The target is a glutamine amidotransferase from Methanomicrobiales.

Target sequence: MILLVDLCYKPGSLSRYEFVDPIARIVAGAGYGVTIVHYSEIRKPMPDADAVILCGTALADNAFLADPDVFSWITACSCPVLGICAGMQAIVRCFGGTITERCEIGMTDIRVTAADPLLGTPRTFSAYELHGFAVGSPGVLTVCAESACCIQAVRHPSRPVYGVMFHPEVRNEWVVEDFVRREVPERGPPPC

Starting minibinder sequence: MKKIVKKKFKEFKESVEDKEALKKYEDHLDSIKSNLIIVFKFAENEGPEFKEQLKDEKFEKVILSSGLTEEISEKLKKLHNDLIEEAQ

This is the structural model for those sequences.
């Protein structure tokens, strides 16, 4: 069971069709069950989940940045976590990093700068960007990829926590497939 | 481009016949307007290659969204194309 966290401006928004539902289809297509929860509706105890994916949201949608404490559960969660665009920004803030205004839109070259469990060996590939904010300081997170504009991927040095700034729901769907297959083998890890 | 986007978005809303749909999706349409402002402000300093990317079907879906009525979606696509021409 993979928990998808919807970071769109409100529960049930139409933005879900473009930023959440495609991720759900990728996860379901890989053979995993999916549960979707809006970030504002997450409560303790957390739903049982084998892994968590924080989805991205629309370019102008910054509501998720208003209260960083709504994502504080990420630091306590023992399960694997992947953050996509807005989700990466939330993860970076949780681990002591900062977010700054920096816009990148369209197909962009992503350079993997060091071998990474999720992104593989150093190489360059094209990815789809749609963000108005980028990582300033990565905090305790390791930088794994860059564009000419900004940091494009991070991971936690010792926990299965990953972030990508580009949108794998548009191009490079393998990022989501590989995350769930790597971190949630057939028998599944303990719930988060 | 902010002023141009706002003007054309107002014209788009005035052209839509299904006024109930406009009201039903008001919050989402405001979000789309904000997205367009950011996109076309960014485009002011970009070259022709970026303007071609704006025409990509996947890019259009991410900016203009799904789940709207057929009339609104068609008219939003026209607005988007008009804005691409204006940015050139």
């Amino acid at each position: 069971m993979i928990l998808l966290v919807d970071l769109c401006y409100k529960p049930g928004s139409l933005s879900r069709y473009e930023f959440v539902d495609p991720i759900a289809r990728i996860v379901a297509g890989a053979g995993y069950g999916v549960t979707i929860v809006h970030y504002s509706e997450i409560r303790k105890p957390m739903p049982d989940a084998d892994a968590v994916i924080l989805c991205g949201t629309a370019l102008a949608d910054n509501a998720f940045l208003a209260d960083p404490d709504v994502f504080s559960w990420i630091t306590a969660c023992s399960c694997p976590v992947l953050g996509i665009c807005a989700g990466m920004q939330a993860i970076v803030r949780c681990f002591g990093g900062t977010i700054t205004e920096r816009c990148e839109i369209g197909m962009t070259d992503i350079r993997v700068t060091a071998a990474d469990p999720l992104l593989g060996t150093p190489r360059t590939f094209s990815a789809y960007e749609l963000h108005g904010f980028a990582v300033g300081s990565p905090g305790v997170l390791t930088v794994c990829a860059e564009s000419a504009c900004c940091i494009q991927a991070v991971r936690h040095p010792s926990r299965p926590v990953y972030g990508v700034m580009f949108h794998p729901e548009v191009r490079n769907e393998w990022v989501v497939e590989d995350f769930v297959r790597r971190e949630v083998p057939e028998r599944g890890p303990p719930p988060c | 481009m902010k002023k141009i986007v706002k003007k054309k978005f107002k014209e788009f809303k005035e052209s839509v016949e299904d006024k109930e749909a406009l009201k039903k999706y008001e919050d989402h349409l405001d979000s789309i307007k904000s997205n367009l402002i950011i996109v076309f402000k960014f485009a002011e300093n970009e070259g022709p290659e970026f303007k071609e990317q704006l025409k990509d079907e996947k890019f259009e879906k991410v900016i203009l969204s799904s789940g709207l009525t057929e009339e609104i979606s068609e008219k939003l696509k026209k607005l988007h194309n008009d804005l691409i021409e204006e940015a050139q």

However plausible they look, the structures and binding effects below are computed, not measured.

## Variant 1: V39M

The starting design is the first running best. Its V39, in helix 2, only grazes target L59 and I105. With methionine here, predicted binding is reduced, and the swap is dropped. M39 packs against target I105 and binder K58 reaches target Y128, but binder F42 loses target E104, and binder S66 loses a hydrogen bond to target E18. The longer side chain may shift how the binder sits.

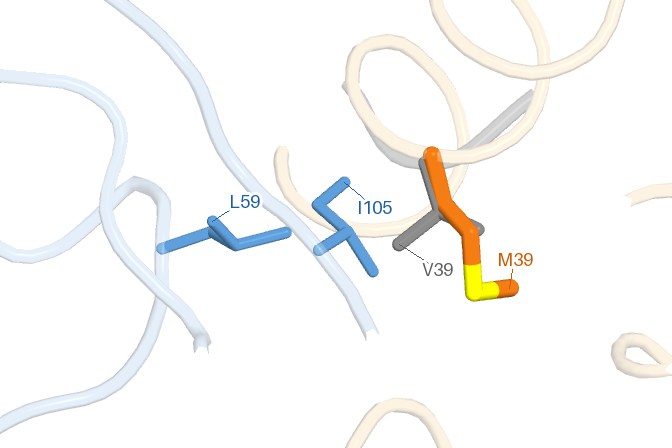
V39M beside target L59 and I105, with the old side chain gray, the new one orange and target residues blue. Throughout, dashed lines are the polar contacts of just the one model drawn; the text follows the consensus of the predictions, so the two can differ.

## Variant 2: F42K

Binder F42, in helix 2, lies against the target's strand residues C103, E104 and I105. The lysine variant is a much poorer predicted binder and is set aside. No reliable bound arrangement emerges, so there are no new contacts to read. The interface as it stands may depend on the ring's packing.

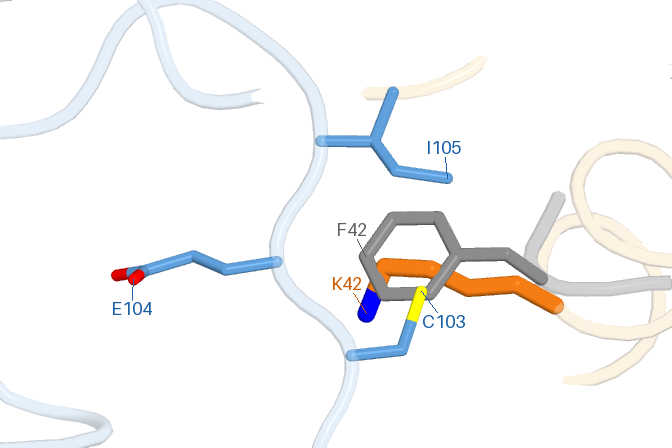
F42K with target C103, E104 and I105.

## Variant 3: S65G

S65, in a binder loop, makes only faint contact with target L14, S15 and E18. Glycine improves predicted binding, and S65G enters the running best. G65 just brushes target E18, while binder K61 now packs against that glutamate and binder S66 gives up its backbone hydrogen bond to it. Since glycine adds little contact itself, its backbone freedom may let the loop settle more comfortably.

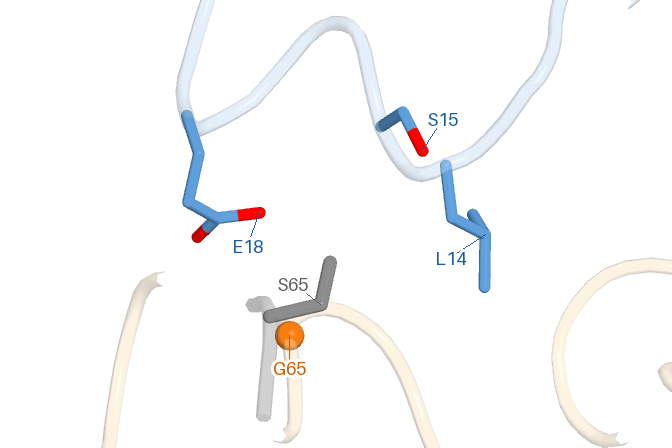
S65G near target L14, S15 and E18.

## Variant 4: V62K

In the running best, V62 of helix 4 rests on target Y128 and L130. Swapping it for lysine is expected to help, and V62K is carried forward with S65G. K62 forms a salt bridge with target E169, hydrogen-bonds to the backbone of target E18, and packs along target F19, L130, E169 and V170. Binder S66 also gains packing against target E18. Lysine probably suits this mixed patch because its hydrocarbon stem covers nonpolar surface while its charged tip reaches polar partners.

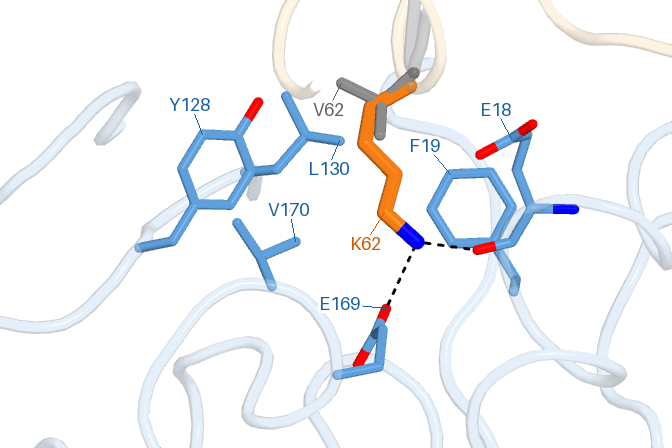
V62K among target E18, F19, Y128, L130, E169 and V170.

## Variant 5: N35T

Binder N35, in helix 2, hydrogen-bonds to the backbone of target A60. Threonine leaves predicted binding essentially unchanged, so N35 stays. T35 trades the bond for packing against target L59. Target L130 now meets binder I63 in place of K62, and binder S66 loses its packing on target E18. The bond to A60 appears replaceable, at least by a small residue that packs nearby.

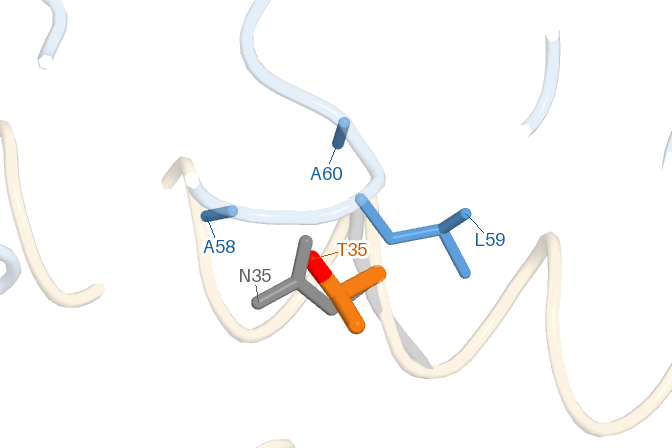
N35T beside target A58, L59 and A60.

## Variant 6: V39K

This swap puts lysine at binder V39, which lightly touches target L59 and I105. It is predicted to be very harmful and is not kept. The variant cannot be placed on the target with confidence. Taken with V39M, this suggests that long side chains fit poorly here, and that a charge beside two hydrophobic residues adds to the cost.

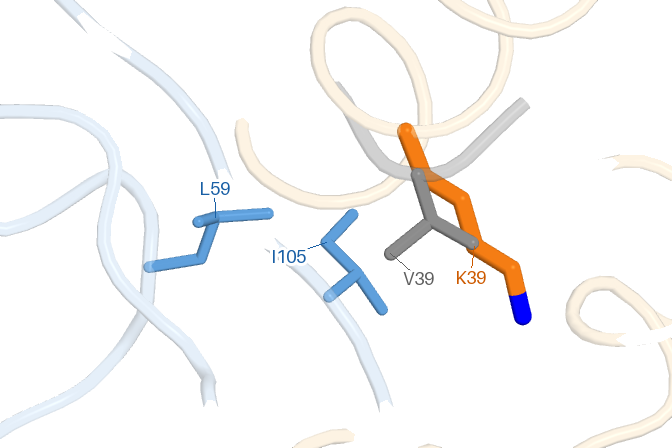
V39K with target L59 and I105.

## Variant 7: N35Y

Tyrosine replaces binder N35, the hydrogen-bond partner of the target's A60 backbone. Predicted binding is sharply reduced, and the running best stands. Y35 lies against target A58, L59 and A60 without that bond, and binder S66 stops packing against target E18. Threonine incurs both losses harmlessly, so the likelier problem is a bulky ring crowding the target loop.

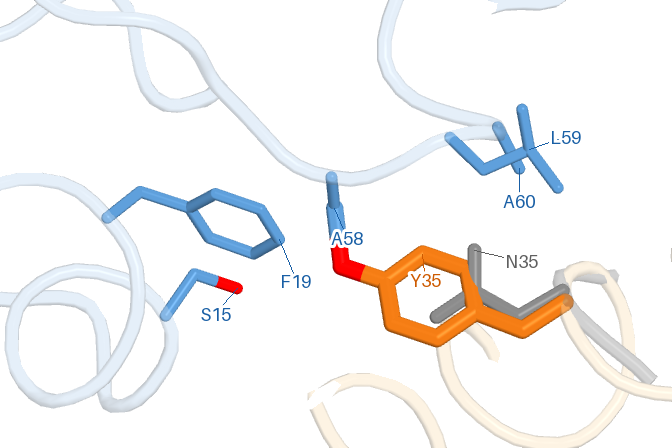
N35Y with target S15, F19, A58, L59 and A60.

## Variant 8: S31L

Binder S31, a turn before N35 in helix 2, scarcely reaches target A58 and A60. The leucine variant is a better predicted binder, so S31L joins S65G and V62K in the running best. L31 nestles against target Y9, A58, A60 and D61. It probably fills a space between two target loops that serine leaves open, burying more surface.

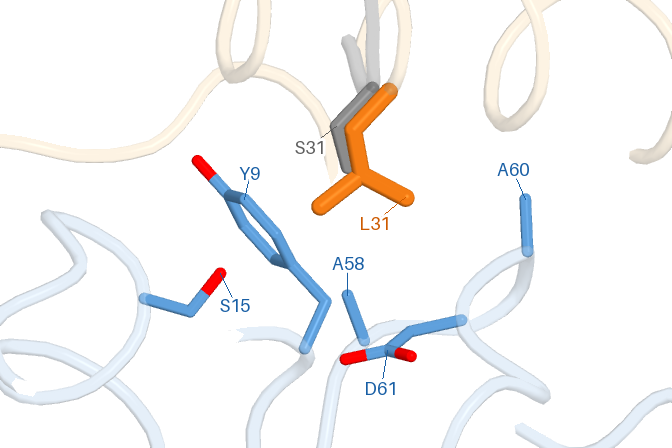
S31L among target Y9, S15, A58, A60 and D61.

## Variant 9: F59Y

Binder F59, in helix 4, packs against target I105 and Y128. Adding a hydroxyl is predicted to be harmless but brings no clear gain, and F59 remains. Y59 keeps target Y128 and touches G106 in place of I105, apparently an even exchange.

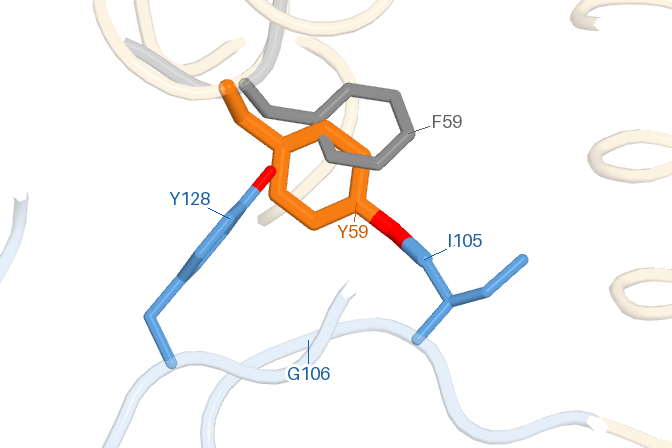
F59Y beside target I105, G106 and Y128.

## Variant 10: S34Y

S34, in binder helix 2, has only a glancing contact with target A60. Predicted binding is about the same with tyrosine, which is not adopted. Y34 also does no more than graze A60, suggesting that the extra bulk points away from the target.

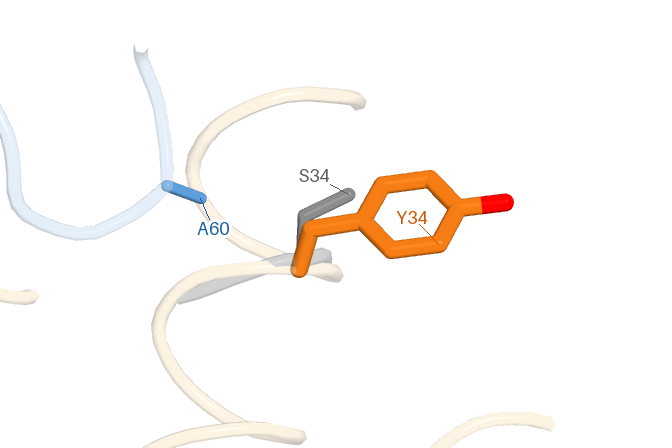
S34Y near target A60.

## Variant 11: F42K

Lysine again replaces binder F42, now in a running best carrying S31L, V62K and S65G, where the ring still covers target C103, E104 and I105. This time predicted binding is roughly unchanged, and F42 is retained. K42 contacts only I105, presumably through its hydrocarbon stem. The contrast with variant 2 suggests that the swaps kept since then make the interface less dependent on this ring.

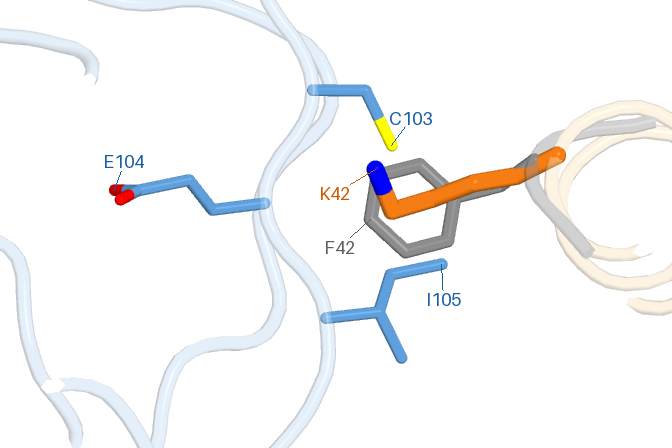
F42K in the later background, with target C103, E104 and I105.

## Variant 12: F42Y

Here binder F42, seated on target C103, E104 and I105, becomes tyrosine. The variant is neither a better nor a poorer predicted binder, and the running best holds. Y42 covers the same residues, so the ring likely does the same job with little contribution from the hydroxyl.

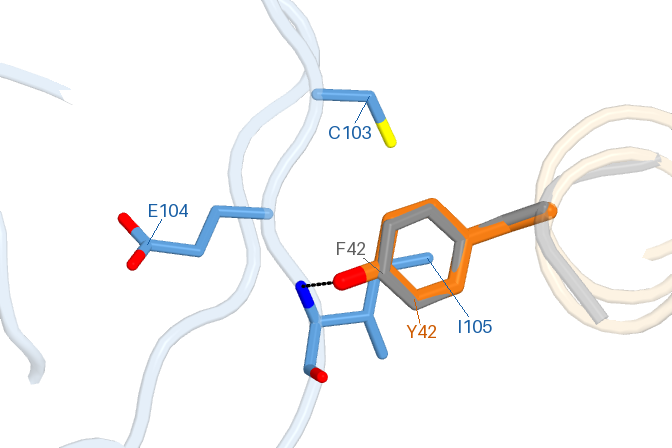
F42Y against target C103, E104 and I105.

## Variant 13: K58F

Binder K58, in helix 4, is just within reach of target V170. Phenylalanine is expected neither to help nor to hurt, and is left out. F58 packs against V170, and binder K61 picks up contact with target E18. These additions may be too peripheral to matter.

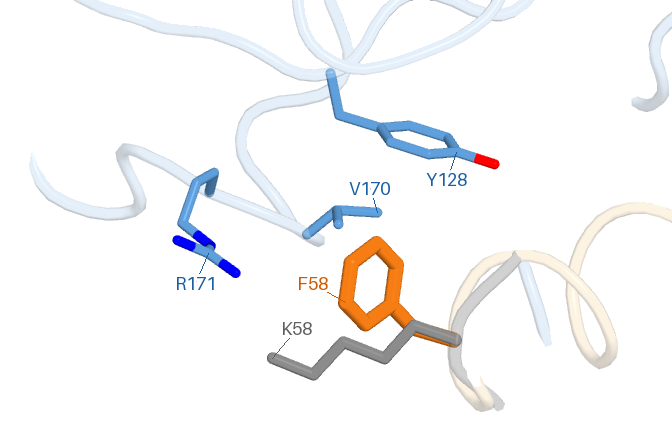
K58F with target Y128, V170 and R171.

## Variant 14: S66F

Binder loop residue S66 sits against target Y17 and E18 and hydrogen-bonds to the latter. Swapping in phenylalanine is expected to hurt, so serine stays. F66 still touches Y17 but loses both the packing and the bond with E18. A small hydroxyl side chain seems a better partner for this glutamate than a large nonpolar ring.

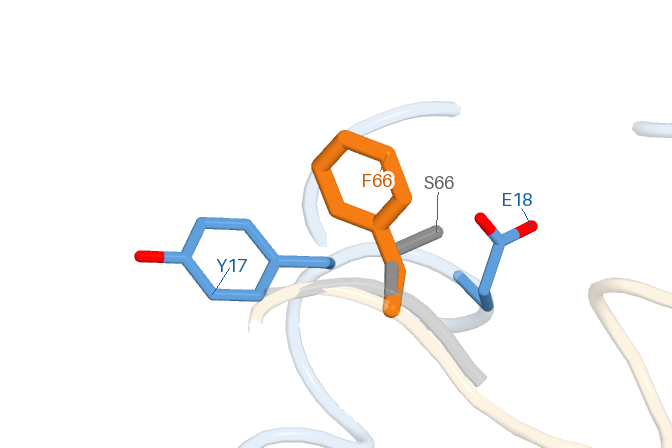
S66F beside target Y17 and E18.

## Variant 15: K58E

This swap reverses the charge of binder K58, which skims target V170. Predicted binding is little changed, and the swap is not carried forward. E58 packs against V170, while binder F59 loses target Y128 and binder S66 loses its packing on target E18. With lysine, phenylalanine and glutamate faring alike, charge appears unimportant here.

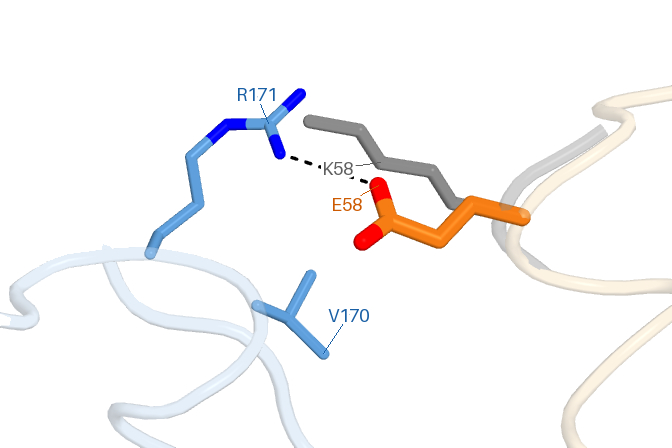
K58E near target V170 and R171.

## The overall best

The best design carries S31L, V62K and S65G. It is a far better predicted binder than the start, and its interface is modelled with confidence.

Final sequence: MKKIVKKKFKEFKESVEDKEALKKYEDHLDLIKSNLIIVFKFAENEGPEFKEQLKDEKFEKKILGSGLTEEISEKLKKLHNDLIEEAQ

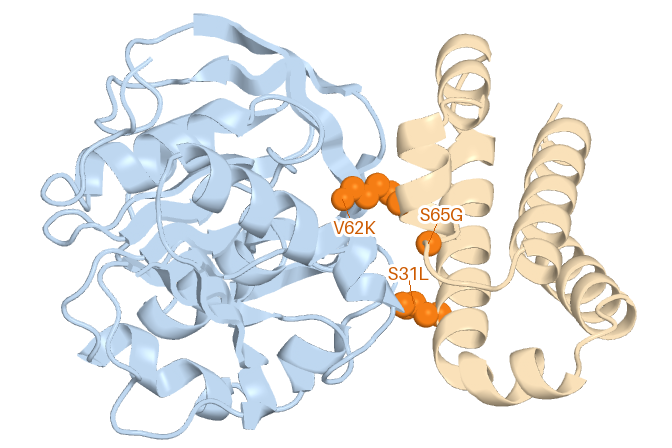
The final complex, with the target pale blue, the binder pale orange and the changes S31L, V62K and S65G as orange spheres.

## What the predictions favor

Along binder helix 2, the predictions favor a hydrophobic side chain such as leucine at 31, between target Y9 and the loop around A60. Positions 35 and 39 do best with compact residues: asparagine or threonine at 35, and valine at 39. An aromatic ring at 42 covers target C103 to I105, and lysine is tolerated there only in the improved background.

In helix 4 and the following loop, they favor lysine at 62 to reach target E169 and the E18 backbone, glycine at 65, and serine at 66 to hydrogen-bond with target E18. Either phenylalanine or tyrosine serves at 59, while 34 and 58 accept the swaps tried without benefit.

Other modelled contacts go untested: binder Y25, H28 and L68 surround target L14, binder D27 pairs with target K10, and binder I38, F50 and Q53 meet target L59, I105 and M107, respectively.

The predictions argue against a bulky ring at binder 35 or 66 and against methionine or lysine at 39. They reward added size where it appears to fill a gap or reach a complementary partner, as at 31 and 62.